The starting design is a 118-residue nanobody (VHH) modelled against the eukaryotic ubiquitin-like modifier HUB1, where it sits across a helix, a strand and the loop between them. All structures and binding effects described here come from computation, and none has been measured.

The HUB1 sequence is: MIEVIVSDRLGKKIVVKCLEEDTVEDFKKMVSLQMGGSSYKKLVLQKGNSVLKDHITLEDYEIHNGTHLELYYS

The starting nanobody sequence is: QVQLQESGGGLVQAGGSLRLSCTTSGFTNGILYMSWFRQAPGEEREFVGRISIVSGSTRYADSVKGRFTISRDNAKNTFYLQMNSLKTEDTAVYYCAADVYSSSDPYWGQGTQVTVSS

In silico complex, binder last:
Amino acid sequence: MIEVIVSDRLGKKIVVKCLEEDTVEDFKKMVSLQMGGSSYKKLVLQKGNSVLKDHITLEDYEIHNGTHLELYYS
Amino acid sequence: QVQLQESGGGLVQAGGSLRLSCTTSGFTNGILYMSWFRQAPGEEREFVGRISIVSGSTRYADSVKGRFTISRDNAKNTFYLQMNSLKTEDTAVYYCAADVYSSSDPYWGQGTQVTVSS
């Protein structure tokens, strides 16, 4: 298990418990669950300047314990 | 606040099959993963397998891959471990564990004994 920090444009931060083997898509489902259940499909996650693609794993993006991600809506 | 109870353990001959159950109750705070672990006397606890609640994806330890299958019954708050082609080295106390989004530590069941005789 790792903990990933997700911040939105309004400065709200959540800590999402996950596995490095999860895909970005599955991670978005976890984020949506923790943020009150809006559709995960509108979520856009960035690591630095990189927009994360749904089918790629967190490990492949080098997302580890304590990594910070930015959350936007499409 | 999540409570877990394993059941279905017992004595079985090598080559046999057994199905363990893990029933969840209490606080329904969004379980993310359900895992099975096992521990033989004098050994460290060993990962057996895990299911992601969000995706349904499963992962297994190499020692059980192809022989053990995790499944769930959402209507009964129950997770299963189907153990086929059992070997004497599968003898252990089997534990289920729940990882929830609101807690750093997993919730553990009390364990159920599985004994595989030759």

Residues are numbered sequentially along each chain, not by an antibody scheme. In CDR1, the binder's Y33 lies against target M1, C18, L19 and M30, and hydrogen bonds to D22 and the backbone of L19. Its neighbor L32 rests against target K17. In CDR2, R50 meets target L19, V54 covers K29 and M30 on the target's helix, S55 sits against target D26, and R59 forms a salt bridge with target E21. From CDR3, D99 contacts target M1, and the backbone of S103 hydrogen bonds to target K17. Each step is made on the best design so far, called the incumbent, and is judged against it.

Step 1 substitutes S to Y at position 103 in CDR3, and the variant underperforms the starting design in silico. Serine reaches target K17 through its backbone, which tyrosine could in principle also do. The variant cannot be placed with confidence, however, so its contacts are unknown. A large aromatic ring may be hard to accommodate at this point in the loop. The serine stays.

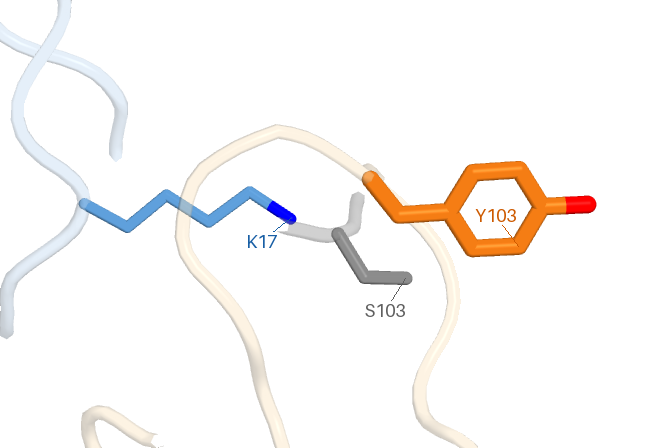
S to Y at position 103 beside target K17, with the old side chain in gray, the new one in orange and the target's residues in blue. The close-ups each come from a single predicted structure, whose polar contacts are dashed; the text counts only contacts that most of the models share.

Step 2 combines Y to T at position 33 in CDR1 with S to Q at position 104 in CDR3, a pair disfavored by the calculation. Y33 supplies both nonpolar contact and hydrogen bonds, whereas S104 only grazes target K17. No reliable pose emerges for the variant. Threonine keeps a hydroxyl but is probably too short to span the same surface and reach target D22. That makes position 33 the likelier cause, though the two substitutions are not separated, and neither is kept.

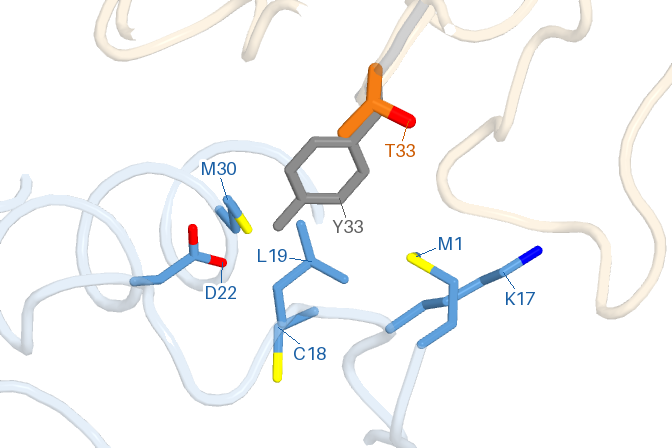
Y to T at position 33, overlaid on the earlier design's pose, with target M1, K17, C18, L19, D22 and M30.

In step 3, R to L at position 59 in CDR2, predicted affinity falls. The arginine lies along target E21 and pairs with its carboxylate. Leucine is shorter and uncharged, so it cannot form that salt bridge. Where the variant sits is uncertain, but loss of the charge pair is a reasonable explanation, and R59 remains.

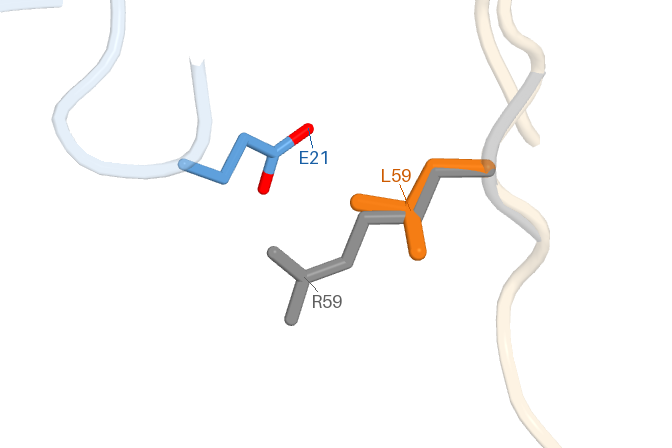
R to L at position 59, overlaid on the earlier design's pose, with target E21.

Step 4 makes D to I at position 99 in CDR3 and is predicted to be harmful. The aspartate rests against target M1, and a hydrophobic residue might seem a natural partner for methionine. Yet the model finds no dependable arrangement with isoleucine there. Its branched shape may fit poorly, or the loop may need a polar group at its base. The starting design is still the incumbent.

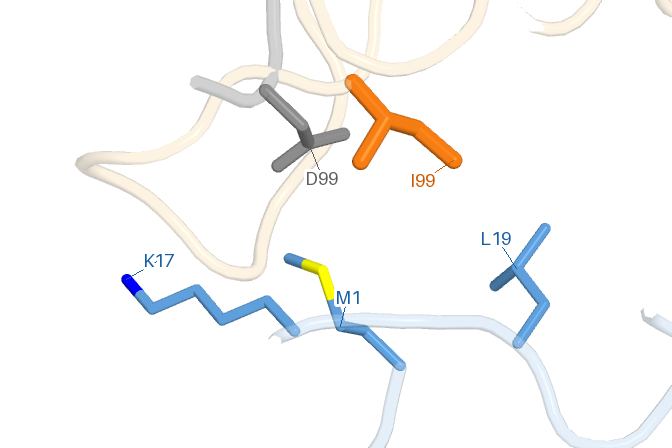
D to I at position 99, with target M1, K17 and L19.

Step 5 changes CDR3 in two places, S to G at position 103 and D to G at position 105, and the result outperforms the incumbent in silico. G103 keeps the backbone hydrogen bond to target K17, which needs no side chain. Position 105 has no lasting contact with the target before or after, and the binder's L32 loses its contact with K17. The contacts therefore do not explain the gain. Glycines may let the loop adopt a more comfortable backbone shape, or removing a negative charge may help against a site rich in acidic residues. Neither substitution can be credited alone, and both enter the new incumbent.

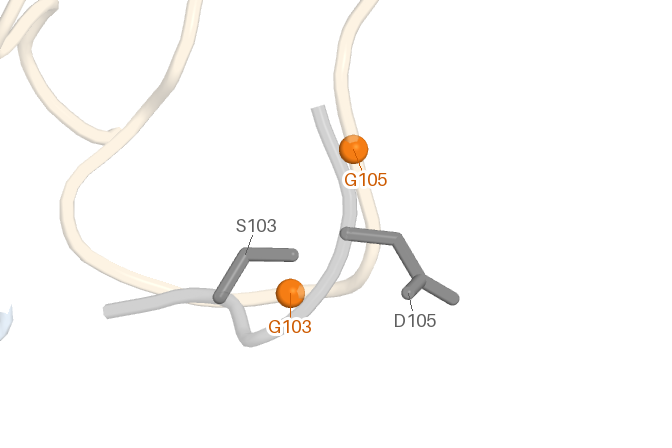
S to G at position 103 and D to G at position 105, with no target residue near enough to be drawn.

With step 6, Y to E at position 33 in CDR1, predicted affinity falls sharply. In the incumbent, the tyrosine lies against target M1, C18, L19, D22 and M30 while hydrogen bonding to D22 and the L19 backbone. The glutamate variant has no trustworthy pose. It probably suffers both from removing a ring from a largely nonpolar patch and from bringing a negative charge near D22. The substitution is dropped.

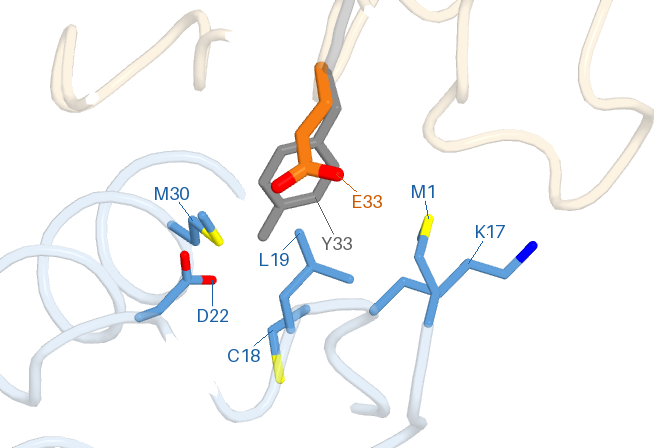
Y to E at position 33, superimposed on the earlier design's pose, with target M1, K17, C18, L19, D22 and M30.

Step 7 pairs Y to M at position 33 in CDR1 with S to Y at position 55 in CDR2, and the calculation strongly disfavors it. Methionine is hydrophobic, but it has neither the flat ring nor the hydroxyl of Y33. At position 55, a small residue lying against target D26 becomes a bulky one. Either change could do damage, and with the variant's placement unresolved, the cost cannot be divided between them. The incumbent is unchanged.

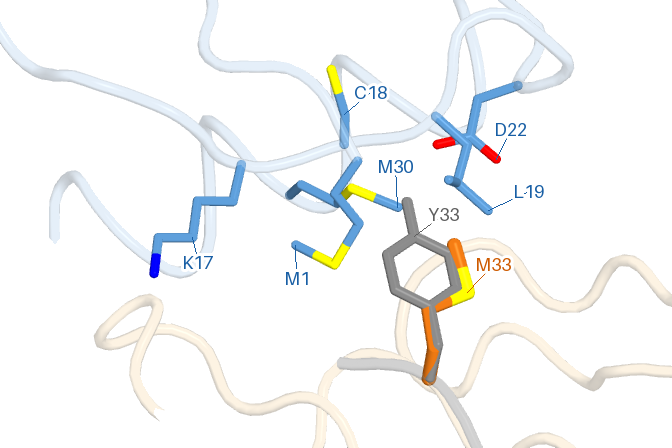
Y to M at position 33, superimposed on the earlier design's pose, among target M1, K17, C18, L19, D22 and M30.

Step 8 brings V to T at position 100 and G to D at position 105, both in CDR3, and is predicted to destabilize the complex. V100 only brushes target K17, G105 has no consistent target partner, and the variant's own contacts cannot be read with confidence. Returning to aspartate may undo part of step 5, but a more polar residue at position 100 could equally unsettle the loop. Both substitutions are set aside.

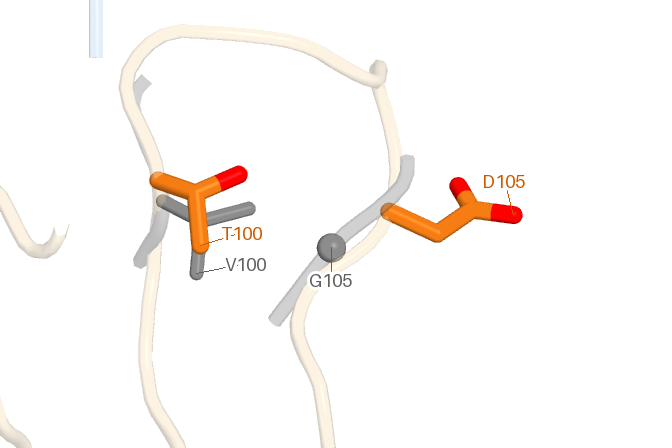
V to T at position 100 and G to D at position 105, with no target residue within drawing range.

Step 9 is S to T at position 52 in CDR2, and predicted affinity rises. Serine makes only glancing contact with target M30, while threonine lightly touches D22, D26 and M30. Other contacts shift too: the binder's L32 returns to target K17, S55 no longer rests against target D26, and S57 loses a hydrogen bond to that same aspartate. The added methyl group may fill a small gap and adjust how the loops sit, although this mix of gains and losses gives no single explanation. T52 joins the incumbent.

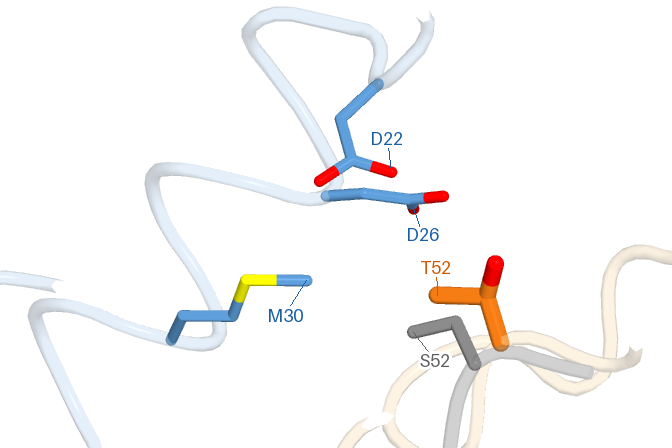
S to T at position 52, with target D22, D26 and M30.

Step 10, D to E at position 99 in CDR3, is predicted to be harmless but brings no clear benefit. Glutamate contacts target M1 just as aspartate does. Set beside the isoleucine of step 4, this suggests that the position tolerates extra length when the side chain stays acidic, though the M1 contact does not reveal why charge would matter. The incumbent keeps D99.

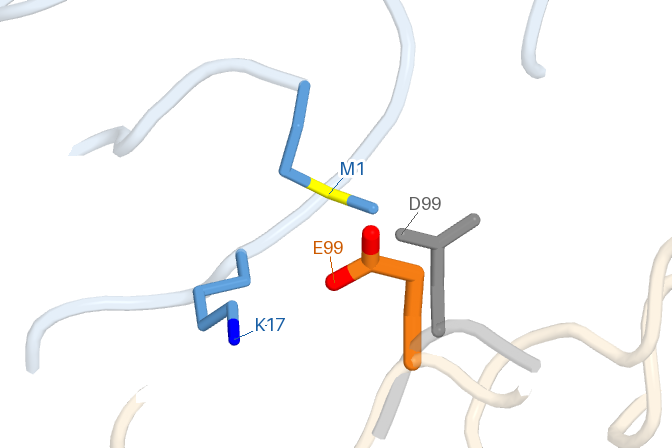
D to E at position 99, with target M1 and K17.

Step 11 introduces S to R at position 57 in CDR2 and is predicted to stabilize the complex. In the incumbent, the serine scarcely reaches target D26, whereas arginine forms a salt bridge with it. A long, positively charged side chain suits this acidic stretch of the helix, where E25 adjoins D26, and the new charge pair is the likely source of the gain. R57 is carried forward.

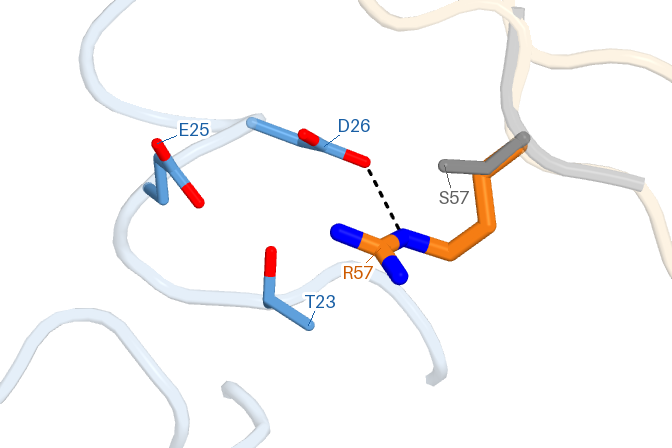
S to R at position 57, with target T23, E25 and D26.

Step 12 joins Y to M at position 33 in CDR1 with D to I at position 99 in CDR3, and the variant underperforms in silico by a wide margin. Both original residues touch target M1, so the pair alters neighboring parts of the interface while removing the tyrosine's hydrogen bonding group. The model settles on no convincing pose. Isoleucine was already disfavored alone on an earlier incumbent, and losing Y33 plausibly adds to that cost. Neither is adopted.

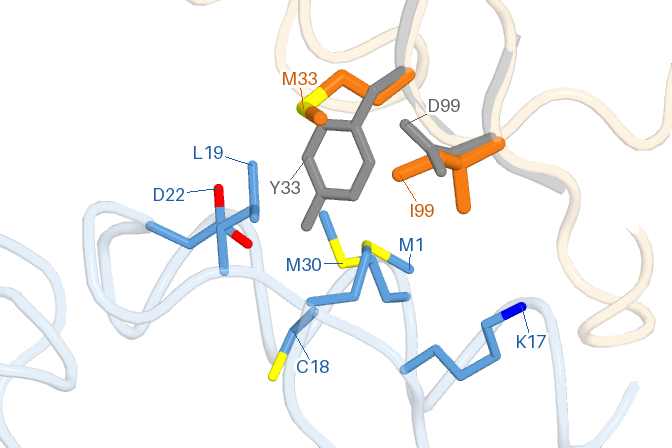
Y to M at position 33 and D to I at position 99, laid over the earlier design's pose, with target M1, K17, C18, L19, D22 and M30.

In step 13, T to K at position 52 in CDR2 comes with V to Y at position 100 in CDR3, and together they are predicted to be very harmful. T52 sits lightly against target D22, D26 and M30, and V100 skims target K17. Lysine might seem well matched to the nearby aspartates, but the variant's geometry is too uncertain to show any salt bridge. There may be too little room for lysine, or the tyrosine may disturb CDR3. The incumbent retains T52 and V100.

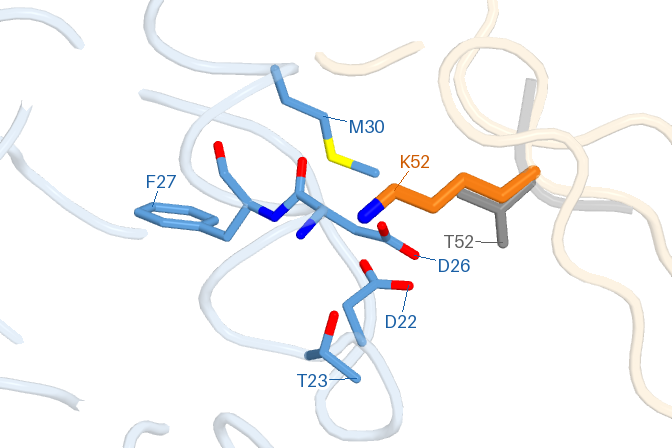
T to K at position 52, laid over the earlier design's pose, with target D22, T23, D26, F27 and M30.

Step 14 makes S to Y at position 55 in CDR2 and G to D at position 103 in CDR3, and predicted affinity drops steeply. In this incumbent, S55 hydrogen bonds to target D26, and the G103 backbone bonds to target K17. Neither replacement can be located reliably. Tyrosine may crowd the helix, while aspartate may restrict the loop despite offering a charge complementary to K17. Tyrosine at position 55 also appeared in step 7, but in neither case alone, so its own effect is unknown. The pair is discarded.

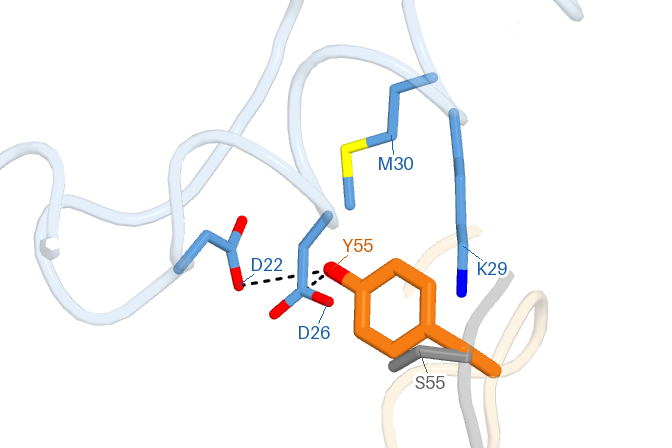
S to Y at position 55, with target D22, D26, K29 and M30.

Step 15, Y to L at position 33 in CDR1, is strongly disfavored by the calculation. Leucine could in principle suit the nonpolar surface of target M1, C18, L19 and M30, but its side chain cannot hydrogen bond to D22 or the L19 backbone, and no well-defined complex results. Because this substitution comes alone, it suggests that hydrophobic character is not enough here. The ring's shape, its hydroxyl or both appear to matter, and Y33 stays.

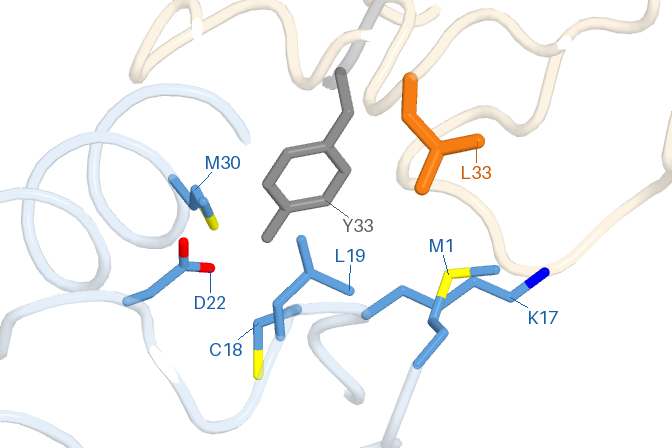
Y to L at position 33, with target M1, K17, C18, L19, D22 and M30.

Step 16 substitutes I to V at position 53 in CDR2 and leaves predicted affinity about level. Neither residue makes sustained contact with the target. The binder's neighboring V54 loses its contact with target D26, with no evident cost. Trimming one carbon from a side chain outside the contact surface seems to be tolerated, but the incumbent keeps I53.

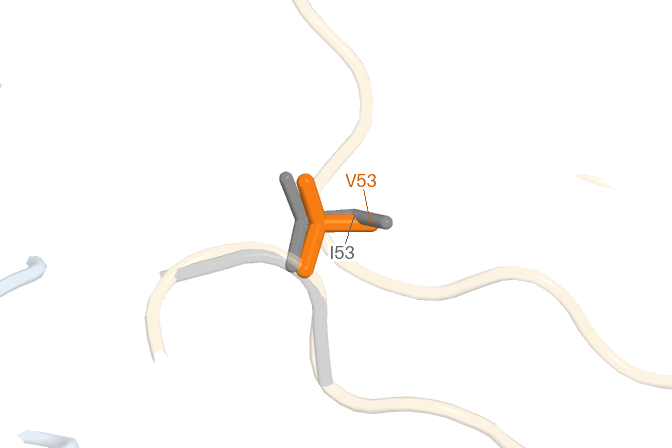
I to V at position 53, with no target residue close enough to appear.

Step 17 combines T to P at position 52 in CDR2 with G to S at position 103 in CDR3, and is predicted to destabilize the complex greatly. With no dependable pose, it is unclear what becomes of T52's light contacts with target D22, D26 and M30, or of G103's backbone bond to target K17. Serine made that same bond in the starting design, so suspicion falls more on proline, which constrains the backbone and removes an amide hydrogen. A cost from losing the glycine cannot be excluded, and neither substitution is kept.

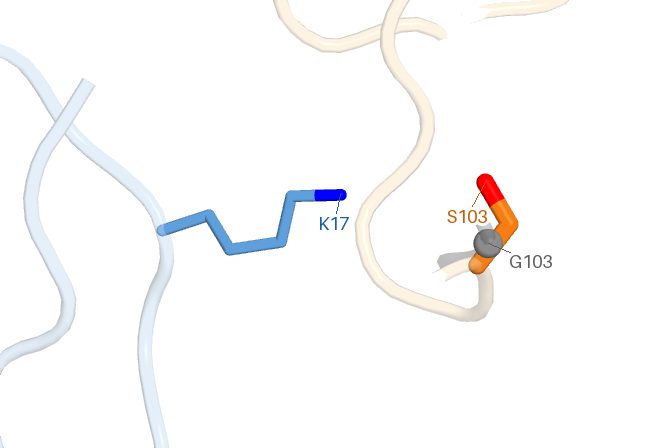
G to S at position 103, with target K17.

The best design overall is the incumbent from step 11. It carries S to T at position 52, S to R at position 57, S to G at position 103 and D to G at position 105. It far outperforms the starting design in silico, although its interface is predicted with only moderate confidence.

Its sequence is: QVQLQESGGGLVQAGGSLRLSCTTSGFTNGILYMSWFRQAPGEEREFVGRITIVSGRTRYADSVKGRFTISRDNAKNTFYLQMNSLKTEDTAVYYCAADVYSGSGPYWGQGTQVTVSS

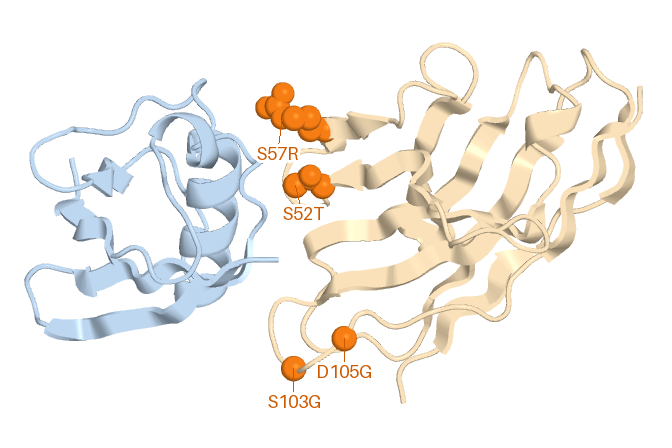
The whole final complex, with the target in pale blue, the binder in pale orange and the side chains that differ from the start as orange spheres.

Against this face of HUB1, the predictions favor above all a tyrosine at binder position 33, covering target M1, C18, L19 and M30 and hydrogen bonding to D22 and the L19 backbone. Nonpolar binder residues flank it in the model, with L32 against target K17 and M30, and V54 against the helix. The target's acidic residues are best met by arginine: R57 pairs with D26, and R59 and R50 pair with E21. Single substitutions support the roles of R57 and R59, while that of R50 rests on the modelled structure alone.

Elsewhere, the calculations favor compact polar residues near target D26, with threonine preferred to serine at binder position 52 and serine retained at 55. Position 99 accepts either acidic residue beside target M1. Glycines at 103 and 105 are favored as a pair, with position 103 holding target K17 through its backbone. The predictions argue against replacing Y33, trading R59 or D99 for a hydrophobic residue, or placing tyrosine at 103. Lysine or proline at 52 and tyrosine at 55 or 100 also warrant caution, though that evidence comes only from paired substitutions.